Q: A phenylalanine sits amid a run of mostly nonpolar strand residues at this site. The target is a restriction endonuclease type IV Mrr domain-containing protein from Bacillales, and the design is a 69-residue minibinder.

Target: MIDWSSINPRHFEKFIFHVLGRKGFRNREWFGRGGGDKGRDVVAKYYVELPFNLGFEQTWIFQCKREKRMPQQSEVFNEIVKAKQHHPDGWVLVTPHNPTSNFYDFLHSLEQNMGFKLVVFTLAELEEIVRDHTELKYVLLHGHLPEEGEEANV

Starting binder: SEELRREMREALERVLGIDASSGPYRITLFYRTPKGSEEQTLDFRAPRPLTEEEREAVARALKEILARQ

Folding the sequences together gives this model.
């Protein structure tokens, strides 16, 4: 069992950066250095492919919170308002918690007014990723992917 | 080419009912012509994010333009 709240917050963001690569996101940017995190920890592009050699690019913003408690609704609202200024197609709260139904109701109701998708990436999903991708657990500890040979020790 | 991009822009404006030069939402379309091996992009602006239905409608309208390339 991972103690997510004890993980270096920059390592957690880098972990998500690498997870997104495995999920088919492109042009990923990590904003964990300084003032570049004005409502953004990681930004990535997702290609929505359509027939006839056509597609659309979406911009997704990921806000990573690895704190001991689920963030309060007012805090989440403020982060979403900050993110709205960047005109994303989607916003994701990444959290090592499983939200309540009340929290999902809050997001669903807010989504109708924001004009973009509001998603949560939960503890259950984080644990699944770590189980399926041992090298990404290394990133949580060390802040980078393993060098050749190091993957055997994670 | 610029001519292709202009034709595509005019078509998407008609389908979406927008002025593609203005608006707060920057939208990136990617495409590949039958002759081309590389992905190309067309950027435009919109007053709102596109719905799935709007993206599909644009794809149908551009299909014929791209097929002639």
């Amino acid at each position: 069992m991972i103690d997510w709240s004890s993980i270096n917050p920059r390592h957690f963001e880098k972990f998500i950066f690498h997870v997104l690569g495995r999920k088919g996101f492109r042009n990923r940017e990590w904003f964990g250095r300084g003032g570049g995190d004005k409502g953004r920890d990681v930004v990535a592009k997702y290609y929505v492919e359509l027939p006839f050699n056509l597609g659309f690019e979406q911009t997704w913003i990921f806000q990573c919170k690895r704190e001991k408690r689920m963030p309060q609704q007012s805090e989440v609202f403020n982060e979403i308002v900050k993110a709205k200024q960047h005109h994303p197609d989607g916003w994701v709260l990444v959290t090592p918690h499983n939200p309540t139904s009340n929290f999902y109701d809050f997001l669903h109701s807010l989504e109708q007014n924001m004009g973009f998708k509001l998603v949560v990436f939960t503890l259950a999903e984080l644990e699944e990723i770590v189980r399926d991708h041992t090298e990404l657990k290394y990133v949580l500890l060390h802040g980078h992917l393993p060098e050749e040979g190091e993957e055997a020790n994670v | 080419s610029e001519e292709l991009r202009r034709e595509m822009r005019e078509a998407l404006e008609r389908v979406l009912g927008i002025d593609a030069s203005s608006g707060p939402y920057r939208i990136t379309l990617f495409y590949r012509t039958p002759k081309g091996s590389e992905e190309q992009t067309l950027d435009f602006r919109a007053p709102r994010p596109l719905t799935e239905e709007e993206r599909e409608a644009v794809a149908r309208a551009l299909k014929e333009i791209l097929a002639r390339q």

How do they meet?

A: All structures and binding changes here are computed predictions, not measurements. That phenylalanine, target F56, is surrounded by binder I27, L29, F44, L50, R55 and V58. Binder T28 and F30 in the first strand, and R32 just beyond it, form backbone hydrogen bonds with target E57, G55 and N53. The binder's second helix covers target L50, F52 and L54. Each trial mutates the incumbent, the best binder so far.

Q: Does P24→A + Y25→T cost us any binding?

A: Yes, predicted binding falls. Loop residue P24 and first-strand Y25 both rest against target H87, and the variant has no reliable placement. Losing their rings may loosen this end of the strand.

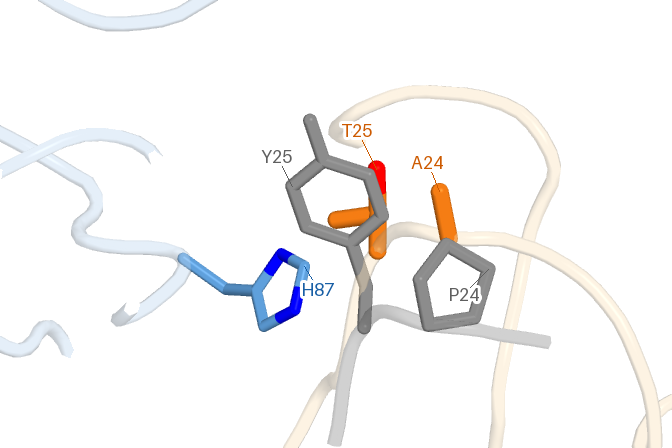
P24→A + Y25→T near target H87, with old side chains gray, new ones orange and target residues blue. These views use one predicted model apiece and draw its polar contacts as dashes; the description keeps to bonds found in a majority of the models.

Q: Is P24→L + L29→F + F30→Y + R55→E predicted to bind more strongly?

A: No, it appears weaker. The original residues touch target H87, Y47 and the stretch from L54 to F56. With so much changed and the new pose uncertain, no single mutation can be blamed.

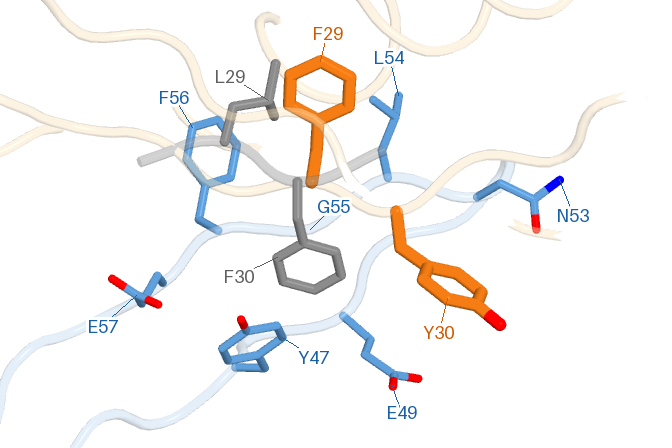
F30→Y + L29→F overlaid on the earlier pose, near target Y47, L54, G55 and F56.

Q: Is Y25→T + I27→W bad news for binding?

A: Yes, modelled binding suffers. These first-strand positions originally meet target H87 and F56, respectively. Tryptophan may crowd F56, but the variant cannot be placed reliably, and Y25→T also belongs to an earlier losing pair.

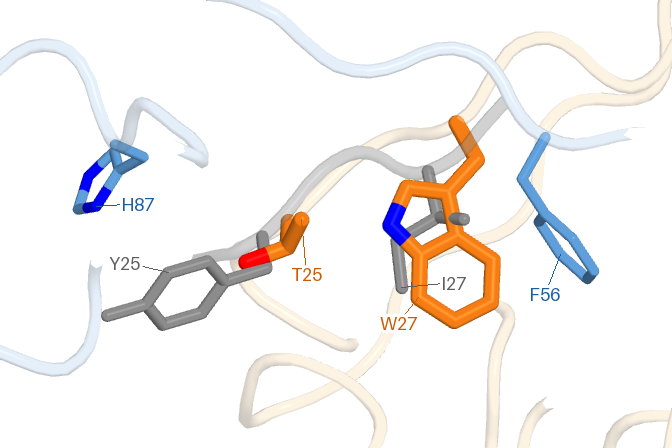
Y25→T + I27→W overlaid on the earlier pose, near target F56 and H87.

Q: Where does F44→H + L66→F land relative to the incumbent?

A: Below it, in the prediction. Second-strand F44 lies against target F56, and helical L66 against target L54. No clear pose emerges; histidine may be too polar for its spot, or phenylalanine too bulky.

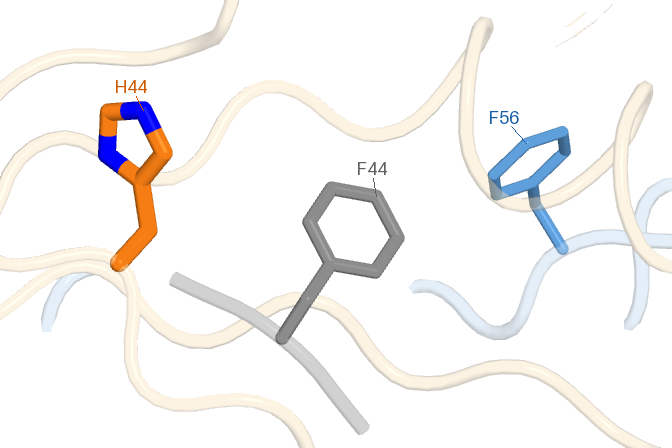
F44→H overlaid on the earlier pose, beside target F56.

Q: In what direction, if any, would Y25→R + I27→F + T28→V + E56→L move binding?

A: It is expected to stay about level, so the starting design remains. R25 still touches target H87, and V28 keeps the backbone bond to target E57, which needs no threonine hydroxyl. Binder L56 and R55 gain target P51 and L50, while F27 and V58 lack steady contact with target F56. Gains and losses may cancel.

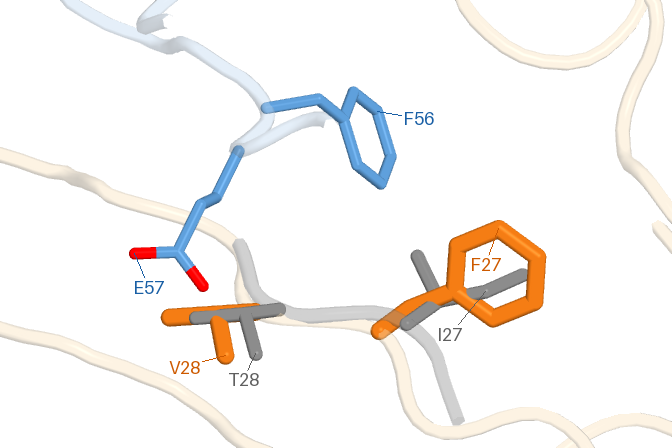
T28→V + I27→F beside target F56 and E57.

Q: Does P24→I + L66→Q cost us anything?

A: Yes, computed binding drops, and the arrangement becomes uncertain. P24 originally meets target H87, and L66 meets target L54. Polar glutamine may suit that leucine poorly, though losing the rigid proline could also matter.

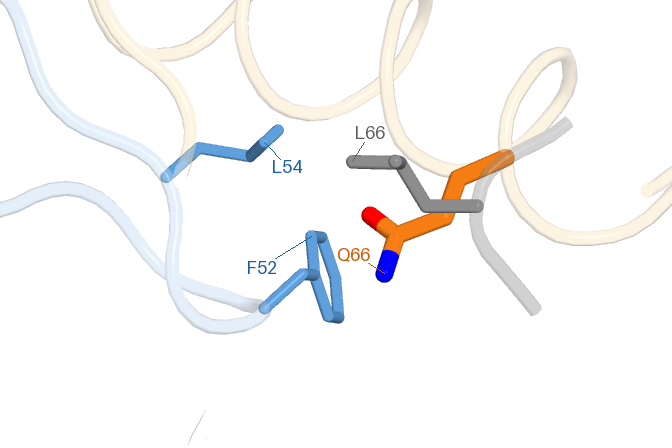
L66→Q near target F52 and L54.

Q: Is F30→V + R55→M predicted to bind more strongly?

A: Yes, it appears stronger and becomes the incumbent. V30 gives up packing against target G55 but keeps their backbone bond and its contact with target Y47. Helical M55 touches target V48 as well as F56, and binder Y25 gains target G115. Valine favors strands and methionine suits nonpolar surroundings, so either could help.

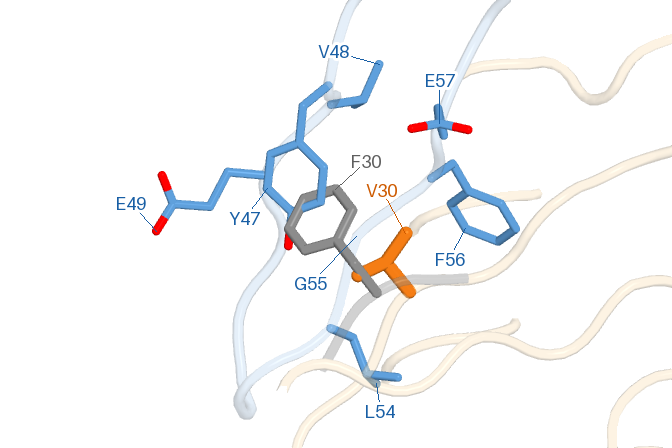
F30→V near target Y47, G55 and F56.

Q: Is L29→Y + K63→H bad news?

A: Yes, predicted binding suffers badly. L29 nestles against target L54 and F56, while helical K63 lies along target F52. The variant has no dependable pose, but tyrosine's ring and hydroxyl plausibly fit poorly where leucine sits.

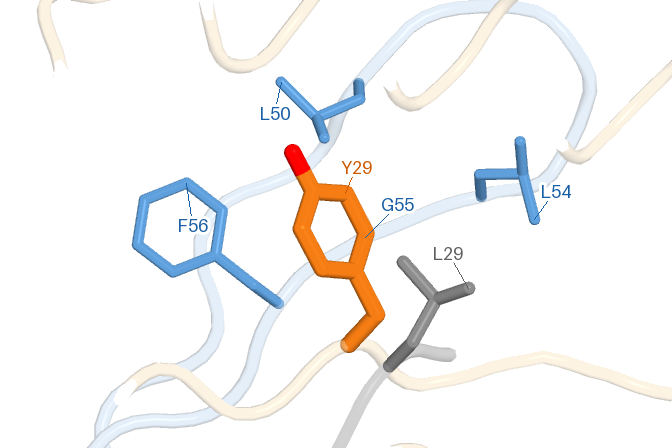
L29→Y among target L50, L54, G55 and F56.

Q: Where does L29→G + L50→V land?

A: Far below the incumbent in modelled binding, with its placement unresolved. Both binder leucines, one in the strand and one in a loop, touch target F56. Shrinking them probably strips away nonpolar cover, and glycine may also weaken the strand.

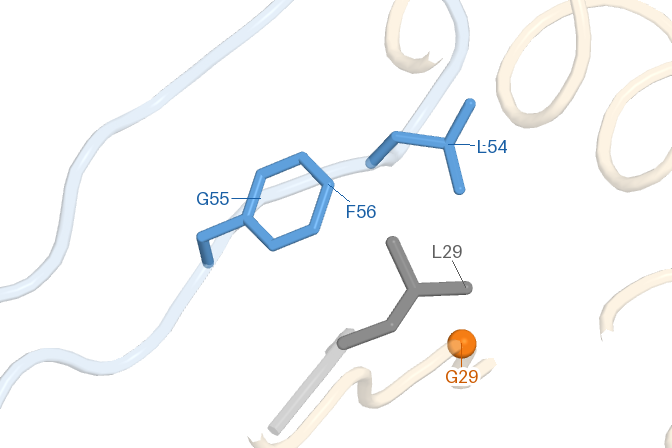
L29→G overlaid on the earlier pose, beside target L54, G55 and F56.

Q: Which way, if any, would E3→R + E39→M move binding?

A: Upward, by prediction, and both carry forward. Position 3, in the first helix, has no lasting target contact either way. Loop residue E39 has already lost its starting salt bridge to target R26, and M39 only grazes target N53. Binder V30 shifts from target Y47 to G55 and F56. These contacts do not clearly explain the gain.

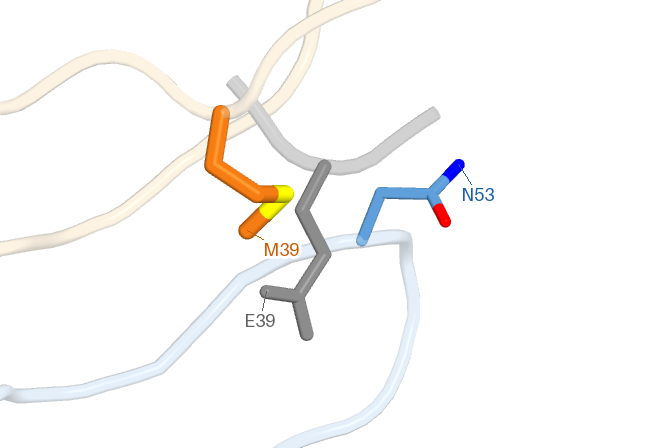
E39→M near target N53.

Q: Does Y25→V + L29→D + V30→I + K63→G cost us binding?

A: Yes, the predicted loss is large, and no trustworthy pose remains. In the incumbent, Y25 meets target G115 and F116, L29 and V30 cover target L54 through F56, and K63 meets target F52. Burying aspartate's charge at 29 is a likely problem, though it is not isolated.

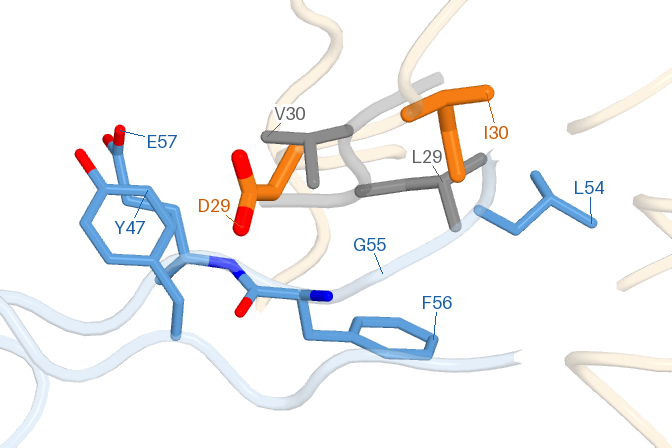
L29→D + V30→I overlaid on the earlier pose, near target L54, G55 and F56.

Q: Is P49→M + E56→L predicted to bind more strongly?

A: No, it appears comparable, and neither is kept. Loop M49 and helical L56 turn glancing contacts with target K117 and L50 into fuller ones, and binder M55 also reaches target L50. Extra contact evidently need not improve a design.

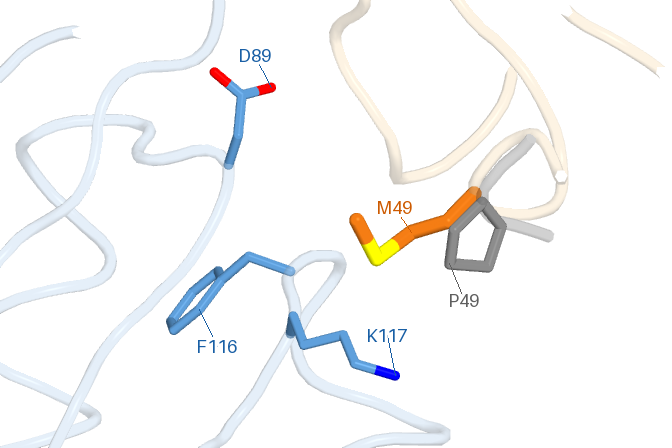
P49→M near target D89, F116 and K117.

Q: Is R45→Q + P49→M bad news?

A: Yes, computed binding weakens. M49 reaches target F116 and K117, but binder Y25 loses that F116 contact and M55 loses target V48. Second-strand position 45 has no steady contact before or after, so any effect from it is probably indirect.

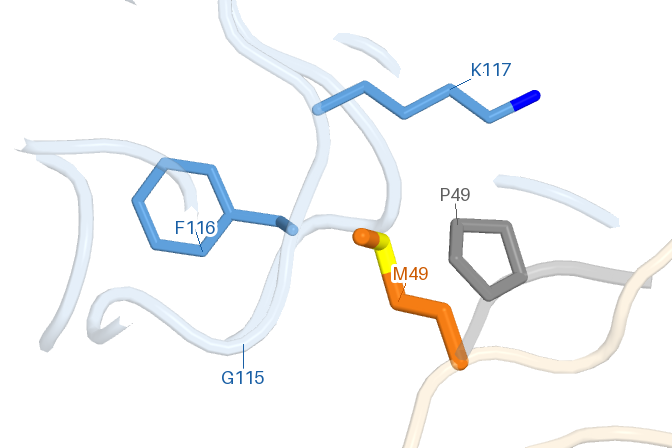
P49→M near target G115, F116 and K117.

Q: Where does S21→T + E56→L + L66→V + A67→E land?

A: Above the incumbent in predicted binding, so all four carry forward. L56 and M55 settle against target L50. Farther along the helix, V66 only brushes target L54 and E67 grazes target F52. Loop T21 makes no steady contact, and binder R32 loses a hydrogen bond to target N53, though a backbone bond remains. Since E56→L also appears in two neutral trials, it cannot take sole credit.

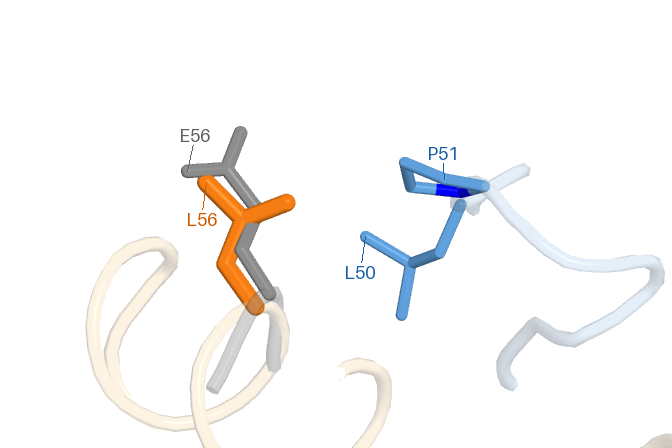
E56→L beside target L50 and P51.

Q: In what direction, if any, would P24→H + R26→H + T28→H + A59→F move binding?

A: Sharply downward in the prediction, with no settled pose. Beforehand, P24 skims target G115, binder R26 touches target H87, and T28 pairs with target E57. Helical A59 sits against target L50 and L54, where phenylalanine may not fit, though the histidines could also contribute.

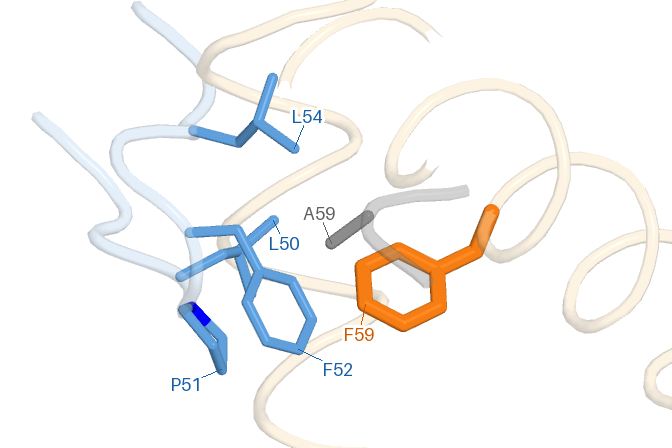
A59→F overlaid on the earlier pose, near target L50, P51, F52 and L54.

Q: Does T28→F + V58→Y + L62→Y + K63→L cost us anything?

A: Yes, a great deal of predicted binding. The original residues meet target E57, F56, L54 and F52, respectively. Three new aromatic rings may overfill the interface, but the variant's placement is too uncertain to show it.

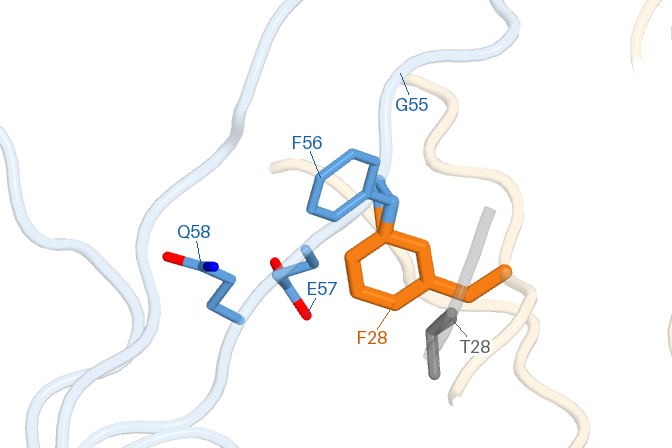
T28→F near target G55, F56, E57 and Q58.

Q: Is R26→H + R32→Y predicted to bind more strongly?

A: No, it appears far weaker. Yet H26 still touches target H87, and Y32 keeps the backbone bond to target N53. Binder P49 and M55 lose target K117 and V48, while Y31 and M39 gain target L54 and Y47. Those exchanges hardly explain so large a drop; removing two positive charges might contribute.

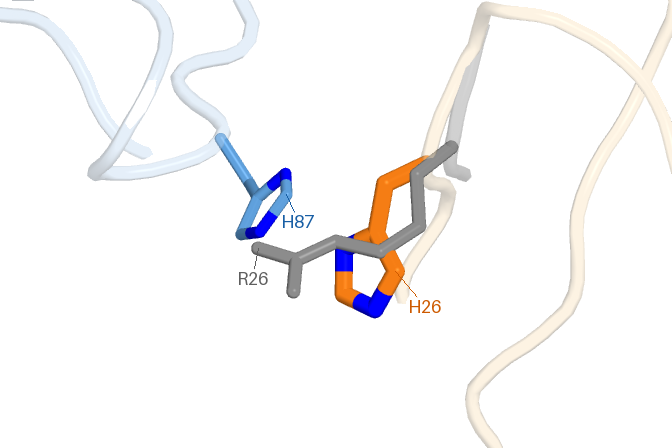
R26→H beside target H87.

Q: Is R32→Y + R45→Q bad news?

A: Yes, modelled binding declines. Y32 retains the bond to target N53, and position 45 still lacks steady contact. Binder V30 and M39 gain target E57 and Y47, while L62 loses target L54. Each mutation appears in another losing pair, suggesting these arginines matter, though neither is tested alone.

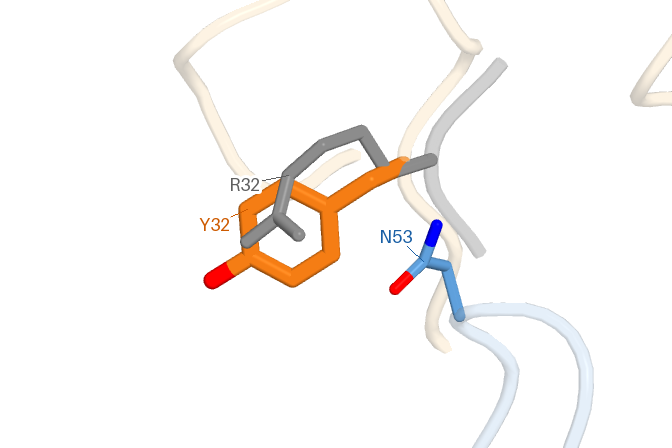
R32→Y beside target N53.

Q: Which design comes out best overall?

A: The one carrying E3→R + S21→T + F30→V + E39→M + R55→M + E56→L + L66→V + A67→E. It is predicted to bind far better than the start, with a confidently modelled interface.

Final binder: SERLRREMREALERVLGIDATSGPYRITLVYRTPKGSEMQTLDFRAPRPLTEEEMLAVARALKEIVERQ

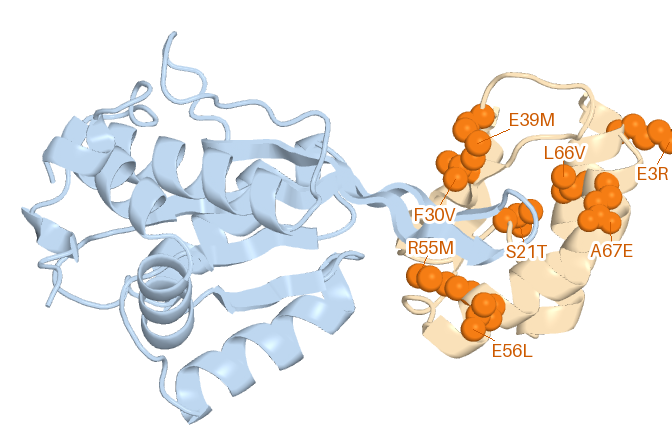
The final complex, with the target pale blue, the binder pale orange and side chains that differ from the start as orange spheres.

Q: What does this target want from a binder?

A: The predictions favor a paired strand backed by a snug nonpolar surface. Binder positions 28, 30 and 32 supply backbone bonds to target E57, G55 and N53, with compact, branched side chains fitting at 28 and 30. Binder I27, L29, V30, F44, L50, M55 and V58 enclose target F56. Along the helix, nonpolar M55, L56 and L62 and small A59 cover target L50 and L54, while K63's long chain meets target F52. At the rim, aromatic Y25 meets target G115 and F116, and binder R26 meets target H87.

They disfavor variants that replace L29, put larger aromatics at 58, 59 or 62, alter P24, or remove the arginines at 26, 32 and 45. Because every trial combines mutations, these are patterns across variants rather than isolated effects.